# Antibody Fv design against the formate dehydrogenase F4B subunit

The target was the formate dehydrogenase F4B subunit from Rhizobiaceae.

Target sequence: MSTAADIEAYFDLVAAHQRRDPALTPLQAGILSGADLGIATDTRTFARALGIAHALVLRELAALVERDVGIRIIRRDERTMRVFYAFNSDG

Starting Fv: VH: EVQLVESGAEVKKPGSSVKVSCKASGGSKRRLIFSWVRQAPGQGLEWMGRIFPRYGVIRYAQKFQGRVTITADESTSTAYMELSSLRSEDTAVYYCARQRILDGVSVLDYWGQGTTVTVSS VL: QSALTQPASVSGSLGQSVTISCTGTSSDVGNLESVSWYQQHPGKAPNLMIYDTNRASGVSNRFSGSKSGNTASLTISGLQAEDEADYYCSSSAKKEAAVFGGGTKLTVL

Structure prediction before any mutation:
Amino acid sequence: MSTAADIEAYFDLVAAHQRRDPALTPLQAGILSGADLGIATDTRTFARALGIAHALVLRELAALVERDVGIRIIRRDERTMRVFYAFNSDG
Amino acid sequence: EVQLVESGAEVKKPGSSVKVSCKASGGSKRRLIFSWVRQAPGQGLEWMGRIFPRYGVIRYAQKFQGRVTITADESTSTAYMELSSLRSEDTAVYYCARQRILDGVSVLDYWGQGTTVTVSS
Amino acid sequence: QSALTQPASVSGSLGQSVTISCTGTSSDVGNLESVSWYQQHPGKAPNLMIYDTNRASGVSNRFSGSKSGNTASLTISGLQAEDEADYYCSSSAKKEAAVFGGGTKLTVL
Repeated sequence: MSTAADIEAYFDLVAAHQRRDPALTPLQAGILSGADLGIATDTRTFARALGIAHALVLRELAALVERDVGIRIIRRDERTMRVFYAFNSDG
Repeated sequence: EVQLVESGAEVKKPGSSVKVSCKASGGSKRRLIFSWVRQAPGQGLEWMGRIFPRYGVIRYAQKFQGRVTITADESTSTAYMELSSLRSEDTAVYYCARQRILDGVSVLDYWGQGTTVTVSS
Repeated sequence: QSALTQPASVSGSLGQSVTISCTGTSSDVGNLESVSWYQQHPGKAPNLMIYDTNRASGVSNRFSGSKSGNTASLTISGLQAEDEADYYCSSSAKKEAAVFGGGTKLTVL
């Protein structure tokens, strides 16, 4: 999976998220951006889409959820280590 | 699921501006991204730009940079496209469309009915 | 000049199959990894038919998408009169969310 438009939209949103909350790491803002765009709402799909290590995504998601910035874990798949997440509110 | 309704047809003089609106109903406001696409008579489709209203993130096609202004109001799910310094070659149907990413593919999955803008002296 | 090249027209007889090609002609569109197809009847807005090799919701299984190298293809089997329309391919480009091919007029004989 790749597209130039998807990558630019993703980075535009990463920047927008970091402007709103400068404490976000780029990857934390990336997790939010991927969910906003519908690219990914689970850790393995996000890791595969961005070509990054799944373990890193797991750590950044955990840190992001702990900050209580409007994203929550829905479920975990213990066999695959996959963690599913969603925004607390759609509007 | 999503419906896009555009404003009515416009007749404009060269050198003036036109502002077209597009109201979305249905679907999620969080993921709402509007694209604007135009089509001159007998010609193909031409992407003009897009806006993600929730975050105010905007991109313009290079051809229209400087003449087009895209804005939106997230609370009413409405986007606006304003094209300035109109010329006769701007006569076209102007579509709004919802941009979505489906399986990693950026698509325009719902379209408005189009707004005809005629530029004549 | 579009970065995506389509034949200006194609034709086919009722019940037969036709294929419409879309070829990337510049580095701005890369390898055509994210191609979509739109159908437009006269006087109407385009409708999304295919994204990559998947059919959009509600689209007949007579429509299929494929790709090989720098060329994507839309195939319409069991050709029907209502398939007569203009067809556009689209891809993301380096600096733009979408670029469109020039369009192909399909005539059903």

All complexes were computer models, so the binding outcomes were predicted rather than measured.

1. The first mutant had glycine in place of H:Arg31, arginine in place of H:Asp103 and proline in place of L:Ala97 (H: and L: mark the sequentially numbered heavy and light chains; target residues have no prefix). Only H:Arg31 had steady contacts, lying against Gly38 and hydrogen-bonding to the Ala35 backbone. The modelled interface deteriorated relative to the starting design, which remained the incumbent. The proline met Ala5, but the glycine only grazed Asp36, so losing the arginine probably outweighed the gain.

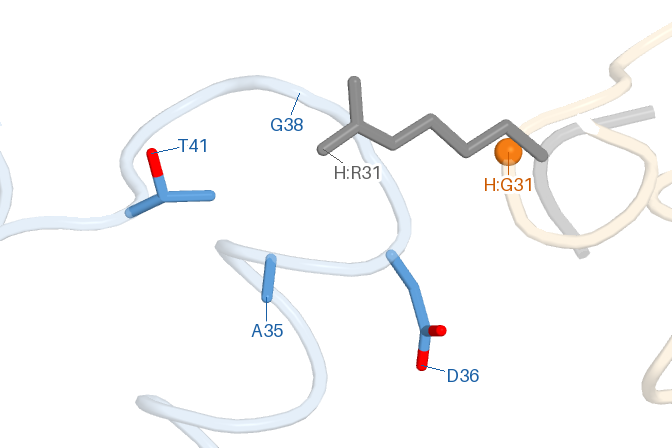
Glycine in place of H:Arg31 near Ala35, Asp36 and Gly38, with the old side chain gray, the new residue orange and the target blue. These views use one predicted model apiece and draw its polar contacts as dashes; a bond that most other predictions lack is treated as absent in the text.

2. Phenylalanine went in place of H:Arg30, glycine in place of H:Phe52, and threonine in place of both H:Asp103 and L:Ser92. H:Arg30 had salt-bridged Asp36 and touched Phe87, H:Phe52 had covered Leu13, Asp36 and Leu37, and L:Ser92 had met Ala5. The predicted effect was strongly negative. No reliable binding mode emerged, plausibly because a charge pair and hydrophobic cover vanished together.

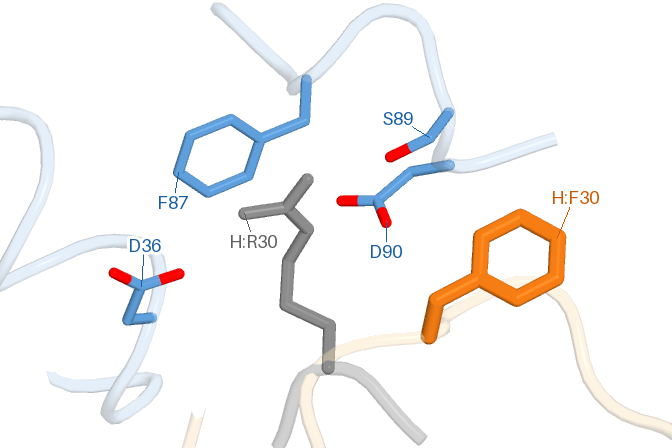
Phenylalanine in place of H:Arg30, with Asp36, Phe87 and Asp90.

3. This mutant put leucine in place of both H:Val57 and L:Ser92, asparagine in place of L:Lys95 and isoleucine in place of L:Ala97. The valine had rested on Asp12 and Leu13 and the serine on Ala5, while the lysine had brushed Glu8. The result was far inferior by the score. Its placement was uncertain; bulkier aliphatic side chains may have crowded the target's first helix.

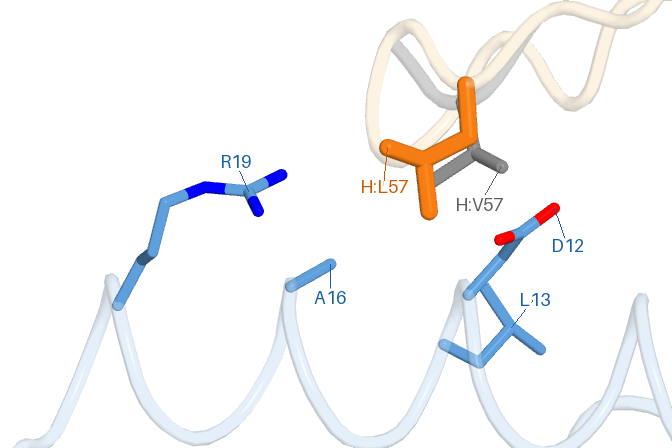
Leucine in place of H:Val57, overlaid on the earlier pose beside Asp12, Leu13 and Ala16.

4. The replacements, all in CDR-H2, were glycine in place of H:Arg50, leucine in place of H:Tyr55 and glutamate in place of H:Arg59. Both arginines had paired with Asp12, and H:Arg59 also with Glu8. The tyrosine had lain against Leu13, His17 and Arg20 and hydrogen-bonded to Asp36. A much weaker binder was expected. No convincing complex formed, probably reflecting lost aromatic packing and an acid facing acids.

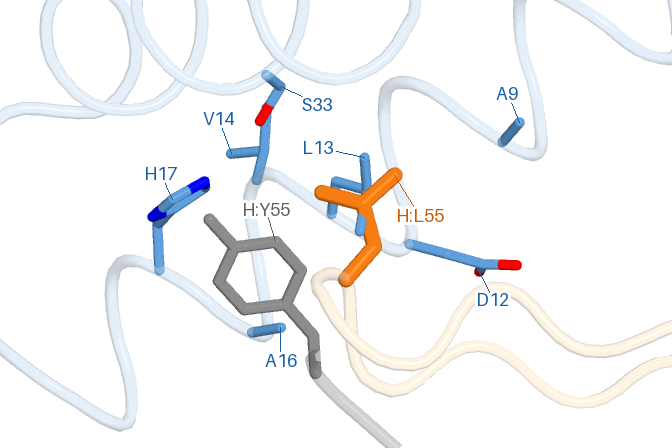
Leucine in place of H:Tyr55, overlaid on the earlier pose near Leu13, Ala16 and His17.

5. Arginine stood in place of H:Lys29, asparagine in place of H:Arg59, leucine in place of L:Ser92 and phenylalanine in place of L:Ala97. Of these, only H:Arg59, bridging Glu8 and Asp12, and L:Ser92, on Ala5, had consistently touched the target. The combination was predicted to be highly deleterious. The Fv could not be placed reliably, with lost salt bridges and added light-chain bulk both possible causes.

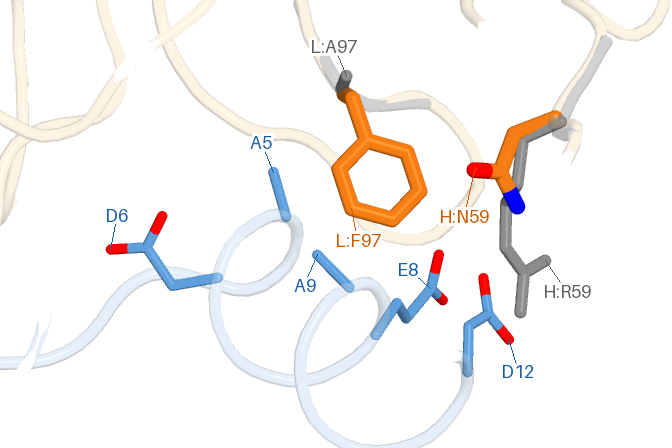
Asparagine in place of H:Arg59 and phenylalanine in place of L:Ala97, overlaid on the earlier pose near Ala5, Glu8 and Asp12.

6. The mutant carried aspartate in place of H:Arg54, lysine in place of H:Gly104 and tyrosine in place of L:Glu96. The arginine had skimmed Arg20 and Asp90, and the glycine Ser2 and Thr3; the glutamate had no lasting partner. The modelled interface deteriorated sharply and lost its defined geometry. Such faint contacts explained little, although Asp90 might have repelled the aspartate.

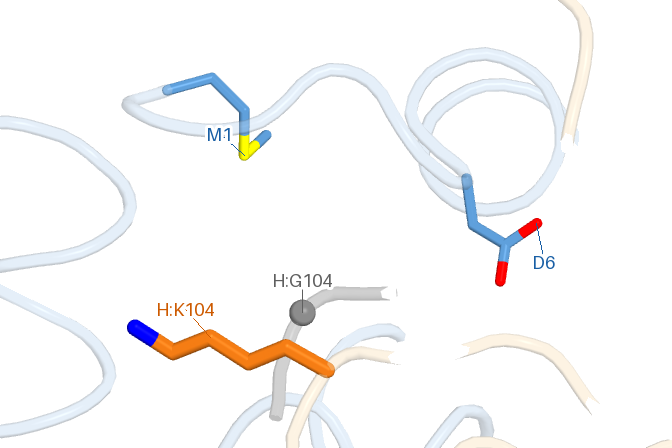
Lysine in place of H:Gly104, with Met1 and Asp6.

7. Isoleucine came in place of H:Ser106, which had grazed Ala5 and Asp6, and arginine in place of L:Lys95, at the edge of Glu8. The predicted effect was large and negative. No trustworthy arrangement was found to show why, but a branched, nonpolar side chain may have fitted poorly beside Asp6.

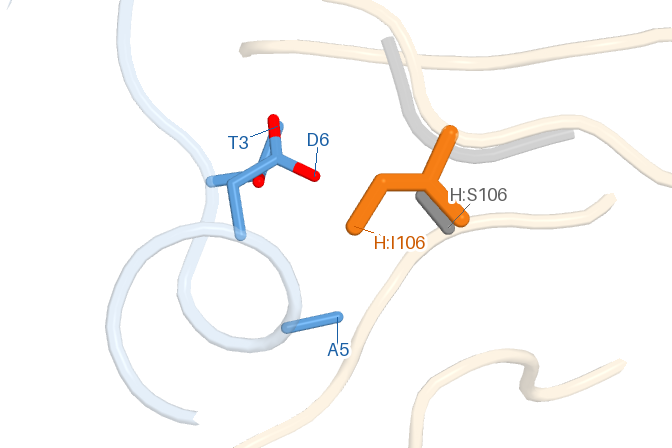
Isoleucine in place of H:Ser106, overlaid on the earlier pose near Thr3, Ala5 and Asp6.

8. Leucine went in place of both H:Gln99 and H:Asp103, lysine in place of H:Gly104 and glycine in place of L:Lys95. The first two had lacked steady contacts, H:Gly104 had brushed Ser2 and Thr3, and L:Lys95 had brushed Glu8. This mutant was expected to be a stronger binder and became the incumbent. The backbones of H:Leu103 and L:Gly95 hydrogen-bonded to Ser2 and Glu8 respectively, and H:Ser106 bonded to Asp6. These gains apparently outweighed losses that included the H:Arg59 salt bridge to Glu8. The lysine shared with mutant 6 was evidently tolerable here.

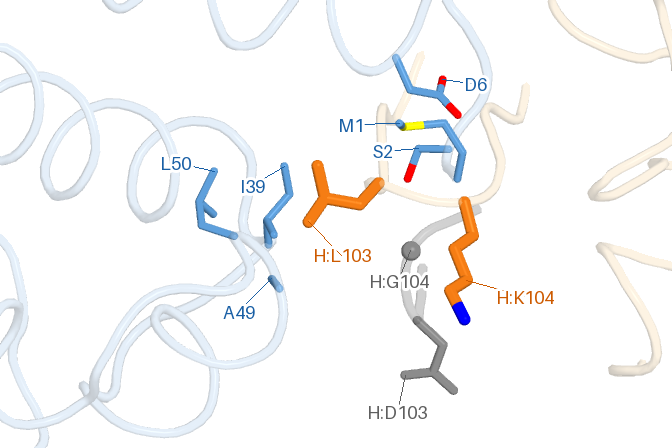
Lysine in place of H:Gly104 and leucine in place of H:Asp103, with Ser2, Asp6, Ile39 and Ala49.

9. The replacements were tyrosine in place of H:Phe52, which had covered Leu13 and Leu37, and proline in place of L:Ala97, which had just reached Ala5. The pair was predicted to be beneficial and was kept. Both positions retained their contacts, while H:Arg31 gained a hydrogen bond to the Asp36 backbone and L:Ser92 met Thr3. The benefit may have been indirect, and neither replacement could be credited alone.

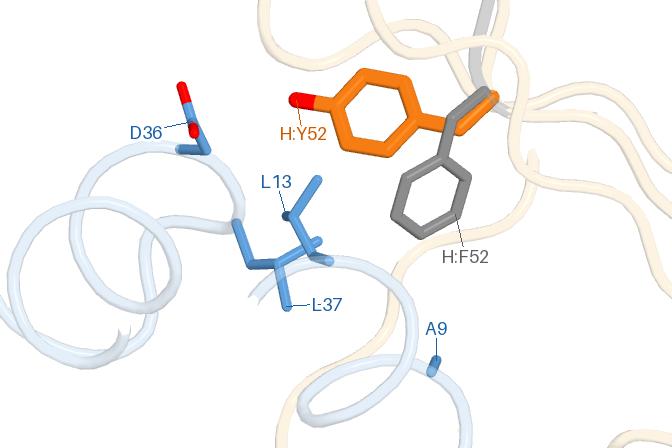
Tyrosine in place of H:Phe52, with Leu13, Asp36 and Leu37.

10. This mutant had phenylalanine in place of H:Tyr52, tyrosine in place of H:Arg54 and leucine in place of H:Arg100. H:Tyr52 had covered Leu13 and Leu37, H:Arg54 had hydrogen-bonded to the Gly91 backbone, and H:Arg100 had skimmed Leu37. By the score, it was far inferior to the incumbent. Its orientation was unresolved; as in mutant 6, removing positive charge near the target's acidic C-terminus may have mattered.

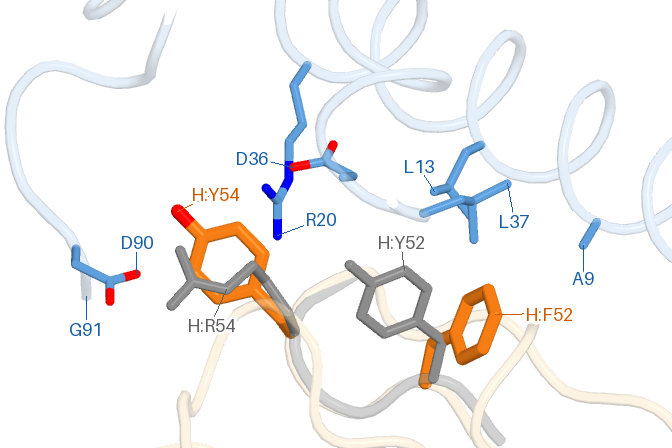
Phenylalanine in place of H:Tyr52 and tyrosine in place of H:Arg54, with Leu13, Leu37, Asp90 and Gly91.

11. Lysine stood in place of H:Leu103, glycine in place of both H:Lys104 and L:Val29, and alanine in place of L:Pro97. The leucine had bonded to Ser2 and rested on Ile39 and Ala49; the others had made little or no contact. The set was predicted to be roughly neutral, and the incumbent stayed. Position 103 disengaged, but the H:Gly104 backbone took over the Ser2 bond and H:Ile101 reached Ile39, which probably compensated.

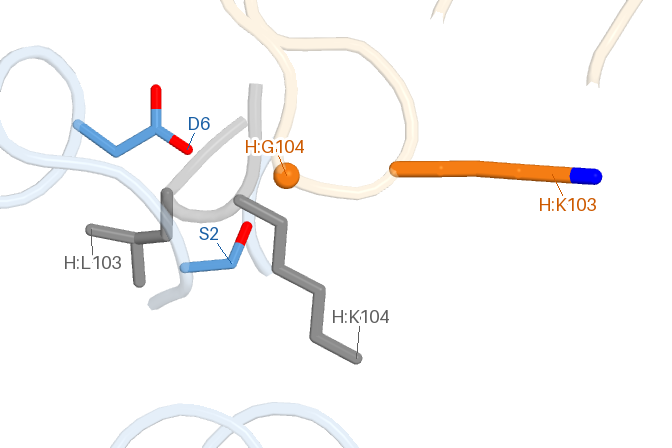
Lysine in place of H:Leu103 and glycine in place of H:Lys104 near Ser2 and Asp6, with the old binder overlaid on the new pose.

12. The mutant carried threonine in place of H:Val57, tyrosine in place of L:Ser92 and arginine in place of L:Gly95. The valine had touched Asp12, the serine had touched Thr3, and the glycine backbone had bonded to Glu8. The modelled interface improved, giving a new incumbent. The threonine stayed on Asp12 and the arginine only grazed Glu8, whereas the tyrosine lay across Ala4 and Asp6 and hydrogen-bonded to Glu8. Asp6 exchanged its bond with H:Ser106 for a salt bridge with H:Arg50. Broader coverage of the target's N-terminal segment probably helped.

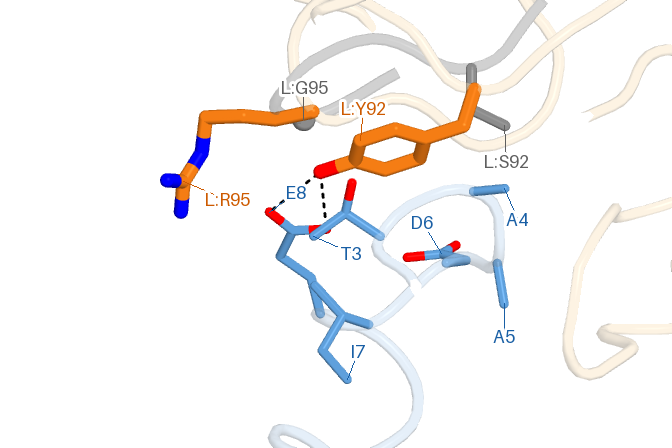
Tyrosine in place of L:Ser92 and arginine in place of L:Gly95, with Ala4, Asp6 and Glu8.

13. Tyrosine went in place of H:Arg30 and histidine in place of H:Arg50. The former arginine had salt-bridged Asp36 and Asp90 and contacted Phe87 and Ser89; the latter had bridged Asp6 and Asp12 and touched Ala9. Binding was expected to be much weaker. No dependable complex emerged, presumably because largely uncharged rings could not sustain those charge pairs.

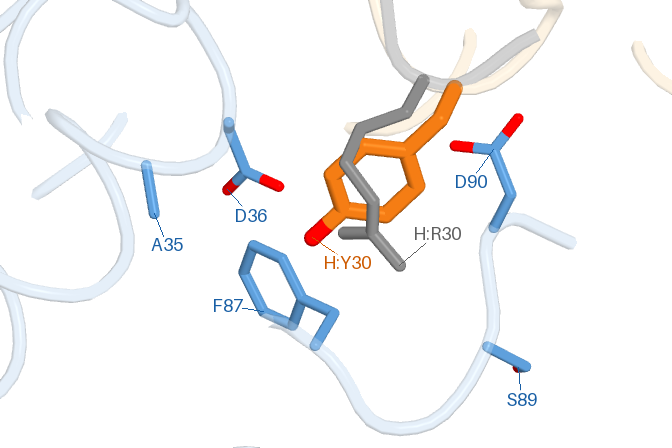
Tyrosine in place of H:Arg30, overlaid on the earlier pose near Asp36, Phe87 and Asp90.

14. This mutant put tyrosine in place of both H:Arg30 and H:Arg100, and lysine in place of L:Arg95. H:Arg30 had held Asp36 and Asp90, while the others had only brushed Leu37 and Glu8 respectively. The replacements were predicted to be severely deleterious. The binding mode was uncertain, and losing H:Arg30, as in mutants 2 and 13, was the likeliest cause.

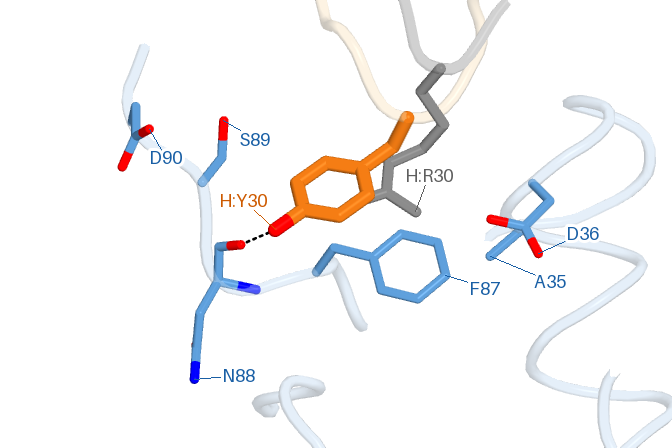
Tyrosine in place of H:Arg30, with Asp36, Phe87, Ser89 and Asp90.

15. Valine came in place of H:Thr57, glycine in place of H:Lys104, serine in place of L:Tyr92 and threonine in place of L:Pro97. H:Thr57 had touched Asp12, H:Lys104 had skimmed Ala4 and Ala5, L:Tyr92 had engaged Ala4, Asp6 and Glu8, and L:Pro97 had rested on Asp6. The predicted effect was strongly negative. The serine bonded to the Ala4 and Ala5 backbones and the valine reached Leu13. However, Asp6 lost its light-chain packing and its salt bridge to H:Arg50, and the tyrosine's bond to Glu8 disappeared, which together probably cost more.

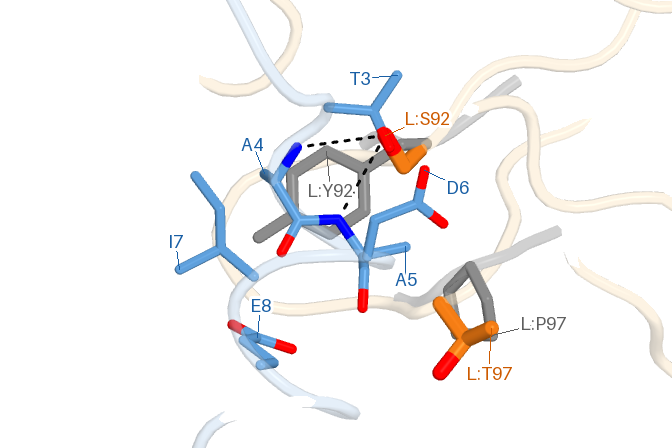
Serine in place of L:Tyr92 and threonine in place of L:Pro97, with Ala4, Ala5, Asp6 and Glu8.

Mutant 12, which also carried replacements from mutants 8 and 9, was the best design and was far superior to the start by the score.

Final Fv: VH: EVQLVESGAEVKKPGSSVKVSCKASGGSKRRLIFSWVRQAPGQGLEWMGRIYPRYGTIRYAQKFQGRVTITADESTSTAYMELSSLRSEDTAVYYCARLRILLKVSVLDYWGQGTTVTVSS VL: QSALTQPASVSGSLGQSVTISCTGTSSDVGNLESVSWYQQHPGKAPNLMIYDTNRASGVSNRFSGSKSGNTASLTISGLQAEDEADYYCSSYAKREPAVFGGGTKLTVL

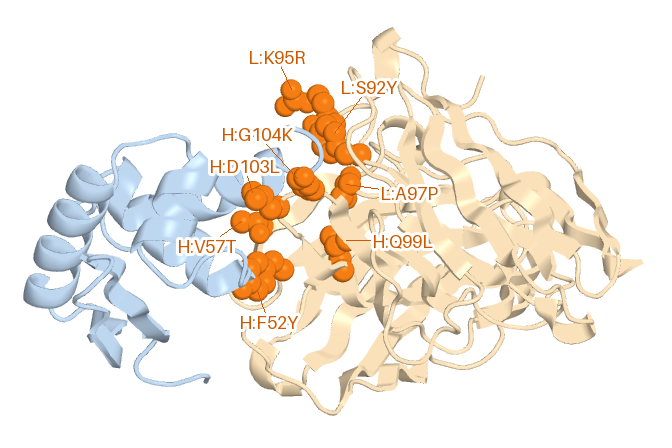
The final complex, with the target pale blue, the binder pale orange and side chains that differ from the start as orange spheres.

Because replacements always came in groups, individual preferences were inferred. The predictions favored arginines facing the target's acids: H:Arg30 at Asp36 and Asp90, H:Arg50 at Asp6 and Asp12, and H:Arg59 at Asp12, with H:Arg31 and H:Arg54 bonding to the target backbone. They also favored aromatic rings at H:52 and H:55 over Leu13, aliphatic side chains at H:101 and H:103 near Leu37 and Ala49 (the latter seemingly dispensable), and L:Tyr92 with L:Pro97 around Asp6. They disfavored combinations that removed those arginines or rings, put acids in CDR-H2, or placed bulky aliphatic residues at H:57, H:106 or L:92.